Biochemist: An exposed helical leucine, with an arginine next door, marks this site on our target, a ProQ/FinO domain-containing protein from Enterobacteriaceae. The binder is an antibody Fv, numbered sequentially along each chain.

The target: MEKVKSLFPHLRAESGGFLPLKIGITNDFAAFLTEHPETELTLDEWSCAISCITTRQVYLLRTAVAGIPRYGLDGLPAGQVSECDAQNARRWLAVREKQKLKMKTMQEQTASTEKIER

The starting Fv: VH: QVQLQESGPGLVAPSQSLSITCTVSGFSLSYYGVNWVRQPPGKGLEWLGMIWLTGKTVYNSALKSRLSISKDNSKSQVFLKMNSLHTDDTARYYCARLYDLKFDYWGQGTTLTVSS VL: DIVLTQSPASLSASVGETVTITCRASGNIIKALAWYQQKQGKSPQLLVYYASFLADGVPSRFSGSGSGTQYSLKINSLQPEDFGSYYCQHIYKYPFTFGGGTKLEIK

Predicted complex (target, then binder):
């Protein structure tokens, strides 16, 4: 993930985290590697980082509303969040809330309630 | 510098139509969505709807049958049209930019009075 | 539709006091909540977004907190310029509703 931040800082929001990404951006990165063989980020590392980015709560929130712009590797708008993708993001947010509640319930035997979520 | 400015007719008779223009500067309507919000005298804020960079519109369902939002990217203008006006539509009308889950810039607002 | 309920509807306080305004959502909005200040005769101005991040230029005496369905705005050491109305808003899903507002008056 840090390598993606370094190579493509313009894909980050001012408030932190990543802006919604273009559908098919991994194919664009594969083409980027062909033209920039010196790049110290492999396609496998990219795919792993993208999986982490796109499952984070702040990213899911950014994609939960249909019509929000998506951004390509160049930082320019390249499509938008579809209604289907927005509904899917909201479903995953609900799943994460369930998981968080389960973890909190399992920890009720301790006084670990002072931790503040991001 | 980001700015939004509303302009409208001020006074309109019931059953007629309203057209309010939001003129923007310092950002492109090709990259940002714009929202419409109204505030009746002495009351709270009511979200009316919005238009995205793509031209996609979304409306408050309570008003959907009477509202139309459109834009002209080349003129940096967003338009709010409302039909079949009632005295209850008397309010101050604002446009606001949506960016990263917040309305970060608002216009000054323009007052509409619906009166016979 | 997600309904935001603000309390109190009005509040009187003196300069130098600390006040807290609450916003309760009818469904989980996952911190997709903003707070706005509106001075009489003016347009709303953004104070807080993502429940707890201060907008640029907002004094540090303002702070937001909360998660799930319960959110609050705290104003430490009130200043004369802090009196006015405060609104919460969610941007979780359409429609992007506002709370009913809280009027903060000088005591």
């Amino acid at each position: 993930m840090e390598k993606v931040k370094s190579l493509f800082p313009h894909l980050r929001a001012e408030s932190g985290g990543f802006l919604p990404l273009k559908i098919g951006i991994t194919n664009d990165f594969a083409a980027f590697l062909t033209e920039h063989p010196e790049t110290e980020l492999t396609l496998d590392e990219w795919s792993c980082a993208i999986s982490c980015i796109t499952t984070r709560q702040v990213y899911l929130l950014r994609t939960a509303v249909a019509g929000i712009p998506r951004y390509g590797l160049d930082g320019l708008p390249a499509g938008q969040v579809s209604e289907c993708d927005a509904q899917n993001a909201r479903r995953w947010l609900a799943v994460r809330e369930k998981q968080k509640l389960k973890m909190k319930t399992m920890q009720e035997q301790t006084a670990s309630t002072e931790k503040i979520e991001r | 510098q980001v700015q939004l400015q509303e302009s409208g007719p001020g006074l309109v008779a019931p059953s007629q139509s309203l057209s309010i223009t939001c003129t923007v500067s310092g950002f492109s309507l090709s990259y940002y969505g714009v929202n419409w919000v109204r505030q009746p005298p002495g009351k709270g804020l009511e979200w009316l709807g919005m238009i995205w960079l793509t031209g996609k519109t979304v409306y408050n369902s309570a008003l959907k049958s009477r509202l139309s939002i459109s834009k002209d990217n080349s003129k940096s203008q967003v338009f709010l049209k409302m039909n079949s006006l009632h005295t209850d539509d008397t309010a101050r009308y604002y446009c606001a930019r949506l960016y990263d889950l917040k309305f970060d810039y608002w216009g000054q607002g323009t007052t509409l009075t619906v009166s016979s | 539709d997600i309904v935001l309920t603000q309390s109190p509807a009005s509040l009187s306080a003196s300069v130098g006091e600390t006040v807290t305004i609450t916003c309760r959502a009818s469904g989980n909005i996952i911190k997709a909540l903003a707070w706005y200040q509106q001075k009489q005769g003016k347009s709303p101005q953004l104070l807080v977004y993502y429940a707890s991040f201060l907008a640029d230029g907002v004094p540090s005496r303002f702070s937001g907190s909360g998660s799930g369905t319960q959110y609050s705005l705290k104003i430490n050491s009130l200043q004369p310029e802090d009196f006015g109305s405060y609104y919460c808003q969610h941007i979780y899903k359409y429609p992007f509703t506002f709370g009913g507002g809280t009027k903060l008056e000088i005591k």

Structural biologist: That leucine is target L61, and heavy-chain L101 and light-chain A32 and Y92 gather around it. All the structures and changes in binding here are predictions, not measurements.

Biochemist: Is binding preserved in the heavy-chain Y31->I mutant?

Structural biologist: No, it's predicted to drop, so the starting Fv remains our template. Both side chains rest against target P77 from CDR-H1, so the contacts don't explain the loss. A flat aromatic ring may simply suit proline better than a branched chain does.

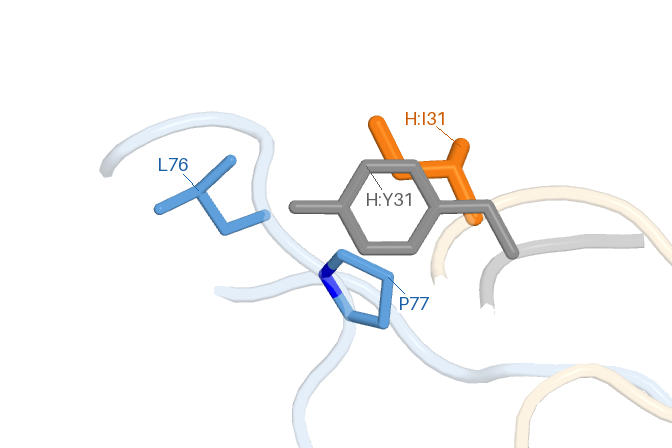
Heavy-chain Y31->I near target L76 and P77, with the old side chain gray, the new one orange and the target's residues blue. The close-ups each come from a single predicted structure, whose polar contacts are dashed; the text counts only contacts that most of the models share.

Biochemist: Would heavy-chain W52->T make the binder better?

Structural biologist: Probably not; predicted binding is far worse. This CDR-H2 tryptophan lies across target strand residues G67, I68 and P69. The mutant can't be placed reliably, presumably because threonine is too small to cover that stretch.

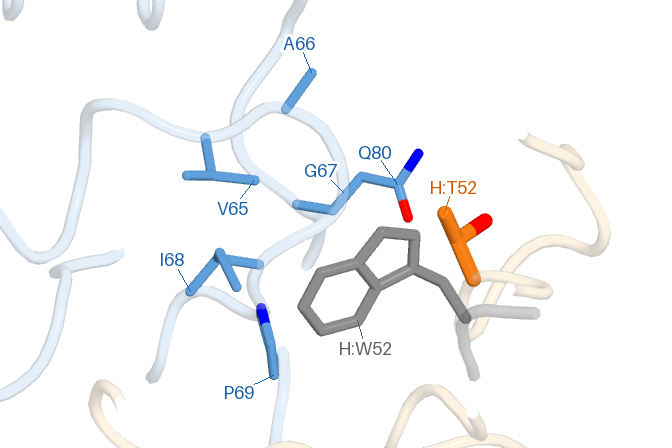
Heavy-chain W52->T beside target G67, I68 and P69.

Biochemist: Evaluate light-chain I30->Y together with light-chain F53->T: better, worse or equivalent?

Structural biologist: A better binder, as modelled, and the pair enters the template. In CDR-L1, isoleucine meets target Q57 and L93, whereas tyrosine lies against L93 and E97. In CDR-L2, phenylalanine only grazes target S15, while the small, polar threonine settles against it. Light-chain Y50 loses its hydrogen bond to target R62, and I can't credit the net gain to either mutation alone.

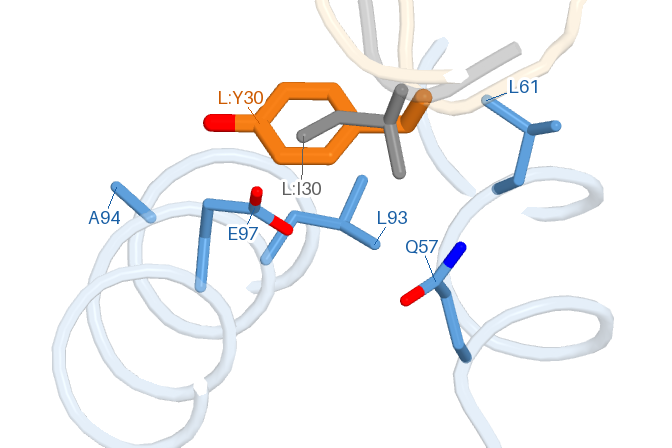
Light-chain I30->Y with target Q57, L93 and E97.

Biochemist: Tighter or looser binding after heavy-chain L101->K?

Structural biologist: Much looser, by prediction. In the template, this CDR-H3 leucine sits against target L61 and R62; with lysine, no convincing arrangement emerges. A positive charge is probably unwelcome between a greasy side chain and an arginine.

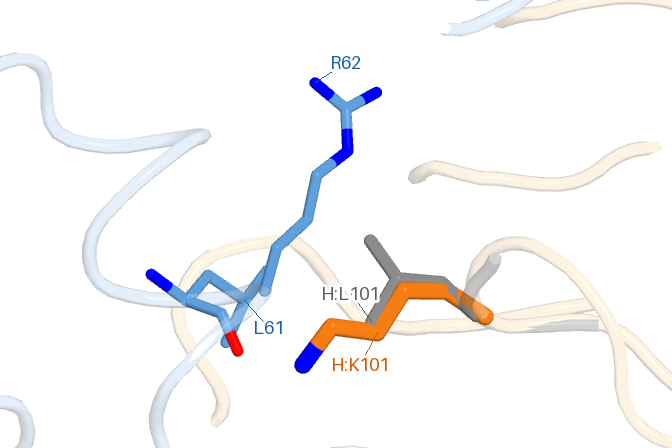
Heavy-chain L101->K overlaid on the template's pose, by target L61 and R62.

Biochemist: Does binding survive heavy-chain L53->I combined with light-chain Y94->T?

Structural biologist: It's expected to fall sharply. Heavy-chain L53, in CDR-H2, touches target P69 and P77. Light-chain Y94, in CDR-L3, leans on target V65 and hydrogen-bonds to the A66 backbone. The mutant's placement is uncertain. Threonine may be too short for that bond, but either mutation could be responsible.

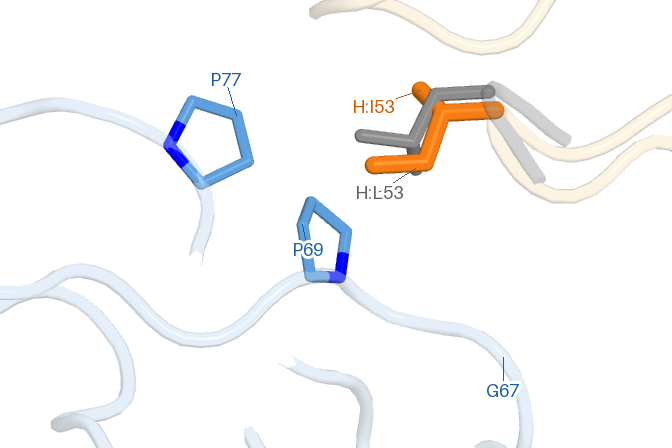
Heavy-chain L53->I superposed on the template's pose, near target G67, P69 and P77.

Biochemist: Would light-chain Y30->R improve the binder?

Structural biologist: Probably not; it looks far worse in the prediction. Tyrosine covers target L93 and E97, and although arginine might seem a natural partner for the glutamate, the mutant finds no dependable fit. Since isoleucine also serves here, I infer that nonpolar contact with the target leucine matters more than opposite charge.

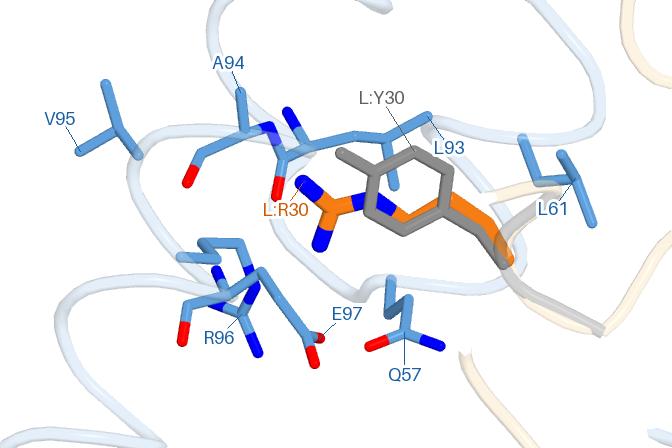
Light-chain Y30->R laid over the template's pose, alongside target L93, R96 and E97.

Biochemist: How does light-chain K93->I rate: better, worse or equivalent?

Structural biologist: Equivalent in computed binding, so the template keeps lysine. Either residue contacts target R90 from CDR-L3, and removing a positive charge beside that arginine brings no evident benefit.

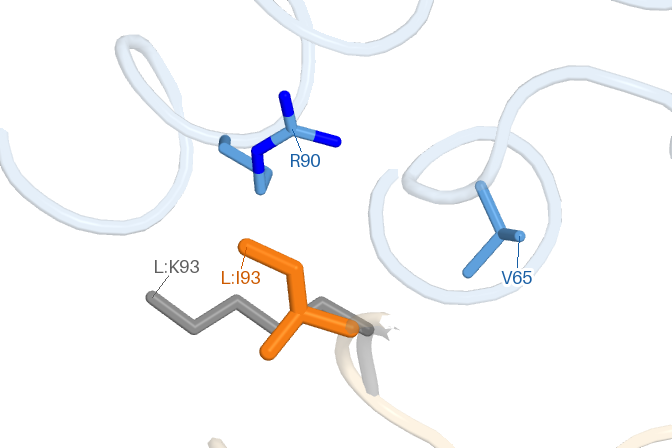
Light-chain K93->I with target V65 and R90.

Biochemist: Tighter or looser with light-chain I91->L?

Structural biologist: Far looser, we'd expect. This CDR-L3 isoleucine merely brushes target V65, yet the mutant has no trustworthy bound structure. Contacts don't account for that; perhaps isoleucine's branching supports the loop's shape.

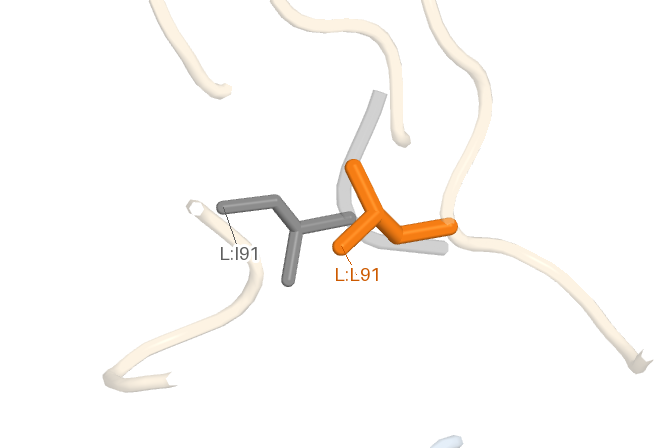
Light-chain I91->L, with no target residue near enough to draw.

Biochemist: Is binding preserved in the light-chain Y92->F mutant?

Structural biologist: Preserved and improved, in the prediction, so this becomes the template. Both CDR-L3 rings lie against target L61, A64 and R90, leaving no changed contact to explain the gain. Possibly the hydroxyl is costly to bury on this largely nonpolar patch.

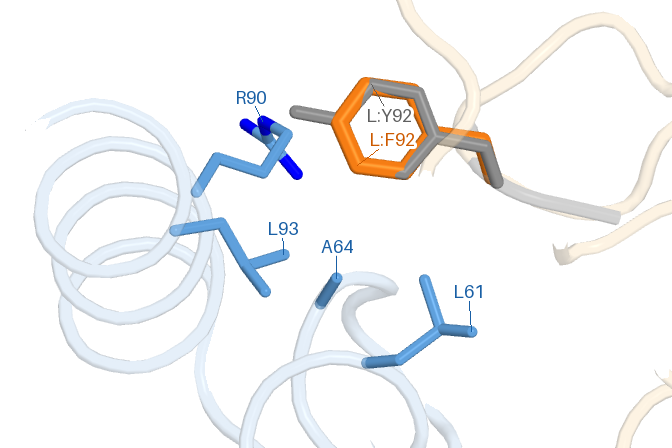
Light-chain Y92->F among target L61, A64, R90 and L93.

Biochemist: Would light-chain K31->M make it better?

Structural biologist: Probably not; modelled binding looks unchanged, and lysine stays. Lysine skims target L61 from CDR-L1, and methionine skims both Q57 and L61. The position seems too peripheral for a greasier side chain to pay off.

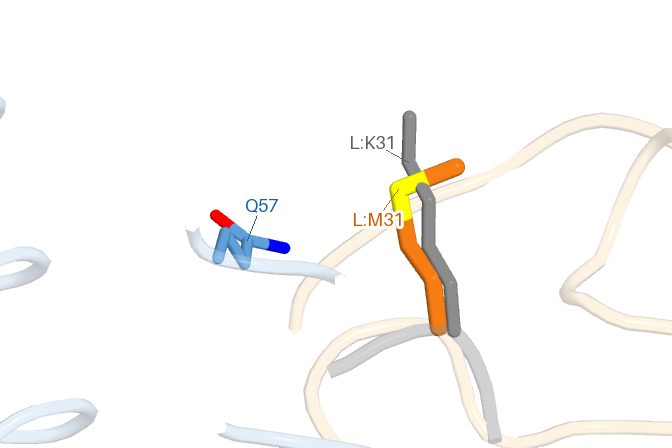
Light-chain K31->M near target Q57.

Biochemist: Evaluate heavy-chain L53->W with light-chain Y50->N: better, worse or equivalent?

Structural biologist: Equivalent, by prediction, so neither is carried forward. Tryptophan retains leucine's contacts with target P69 and P77, adds G79 and Q80, and hydrogen-bonds to the G67 backbone. In CDR-L2, asparagine gives up tyrosine's packing against target V58 and L61 for a hydrogen bond to S15. A gain may cancel a loss, or both mutations may be neutral.

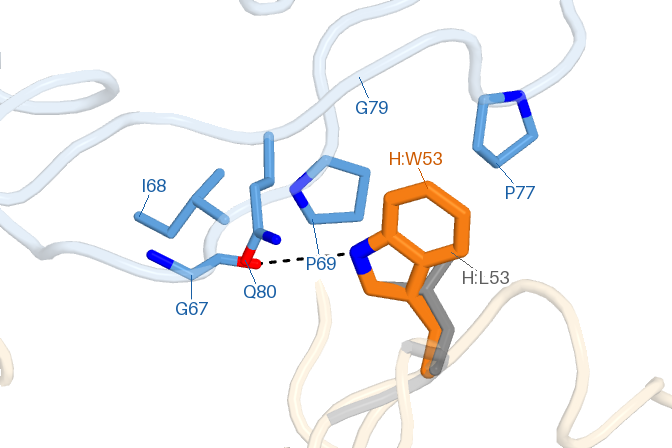
Heavy-chain L53->W with target G67, P69, P77, G79 and Q80.

Biochemist: Tighter or looser after light-chain Y94->Q?

Structural biologist: Looser, as computed. Glutamine still meets target V65, but tyrosine's hydrogen bond to the A66 backbone is gone. The rigid ring probably positions its hydroxyl in a way a flexible amide can't match.

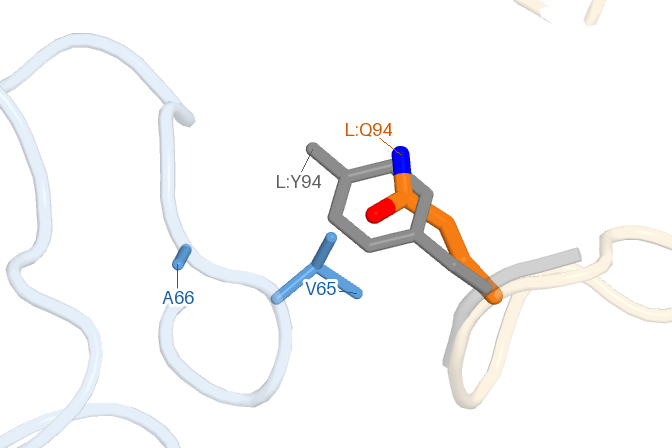
Light-chain Y94->Q beside target V65 and A66.

Biochemist: Is binding preserved with both light-chain K93->S and Y94->W?

Structural biologist: No, it's predicted to be greatly reduced. The template's lysine contacts target R90 and its tyrosine engages V65 and A66, but the mutant's contacts are too uncertain to describe. I suspect the bulkier tryptophan, which lacks that hydroxyl, though serine could contribute too.

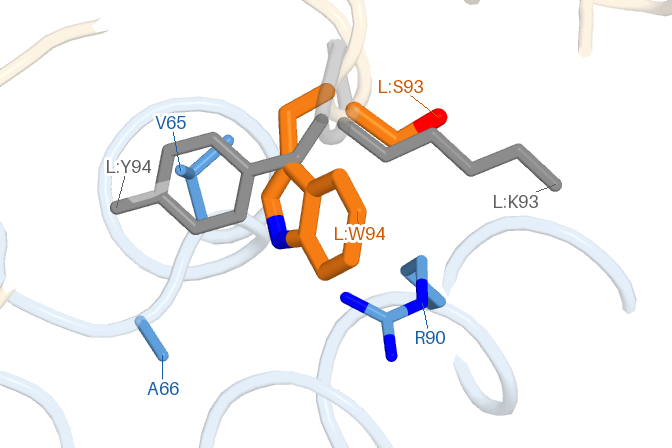
Light-chain K93->S and Y94->W with target V65, A66 and R90.

Biochemist: Would light-chain A32->G make the binder better?

Structural biologist: Probably, yes; predicted binding improves, and glycine joins the template. Alanine presses on target L61 from CDR-L1, while glycine hardly reaches it. Meanwhile light-chain F92 exchanges contact with target L61 for target L93. Removing the methyl group may let that ring settle more comfortably.

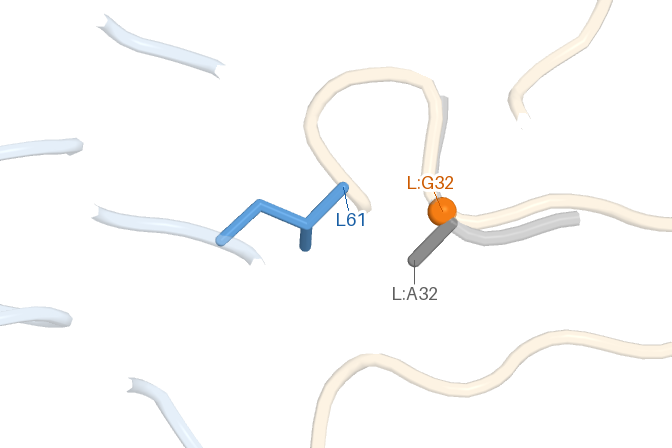
Light-chain A32->G next to target L61.

Biochemist: Which design comes out best overall?

Structural biologist: The one carrying light-chain I30->Y, A32->G, F53->T and Y92->F, with the heavy chain unchanged. It's predicted to bind far better than the starting Fv, with a confidently modelled interface.

Its sequence: VH: QVQLQESGPGLVAPSQSLSITCTVSGFSLSYYGVNWVRQPPGKGLEWLGMIWLTGKTVYNSALKSRLSISKDNSKSQVFLKMNSLHTDDTARYYCARLYDLKFDYWGQGTTLTVSS VL: DIVLTQSPASLSASVGETVTITCRASGNIYKGLAWYQQKQGKSPQLLVYYASTLADGVPSRFSGSGSGTQYSLKINSLQPEDFGSYYCQHIFKYPFTFGGGTKLEIK

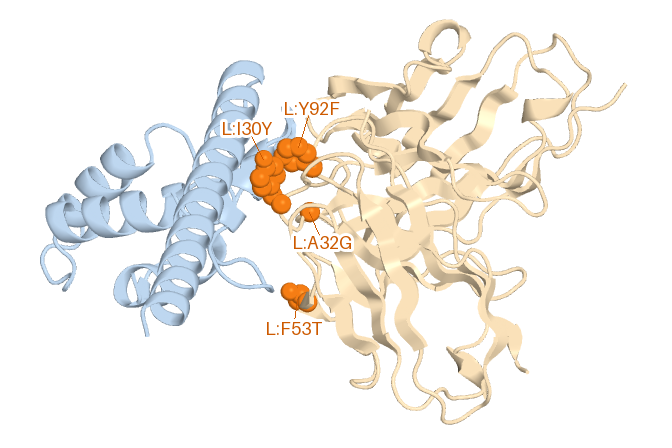
The whole final complex, with the target pale blue, the binder pale orange and the side chains that differ from the start as orange spheres.

Biochemist: So what does this target want from a binder?

Structural biologist: The predictions favor nonpolar and aromatic coverage with a few polar anchors. On the heavy chain, that means aromatic Y31 and W52 over the target's P77 and its G67 to P69 stretch, a hydrophobic residue at 53, and uncharged L101 against target L61 and R62. Heavy-chain D100 forms a salt bridge with that arginine, though no mutant tests it.

On the light chain, they favor Y30 along target L93 and E97, together with T53 at target S15. They also favor phenylalanine at light-chain 92, tiny glycine at 32, isoleucine at 91, and tyrosine at 94 to reach the target's A66 backbone. Light-chain 31 and 93 look more forgiving.

They argue against positive charge at heavy-chain 101 or light-chain 30, against trading the key aromatic rings for smaller side chains, and against assuming that a residue with little target contact is free to change.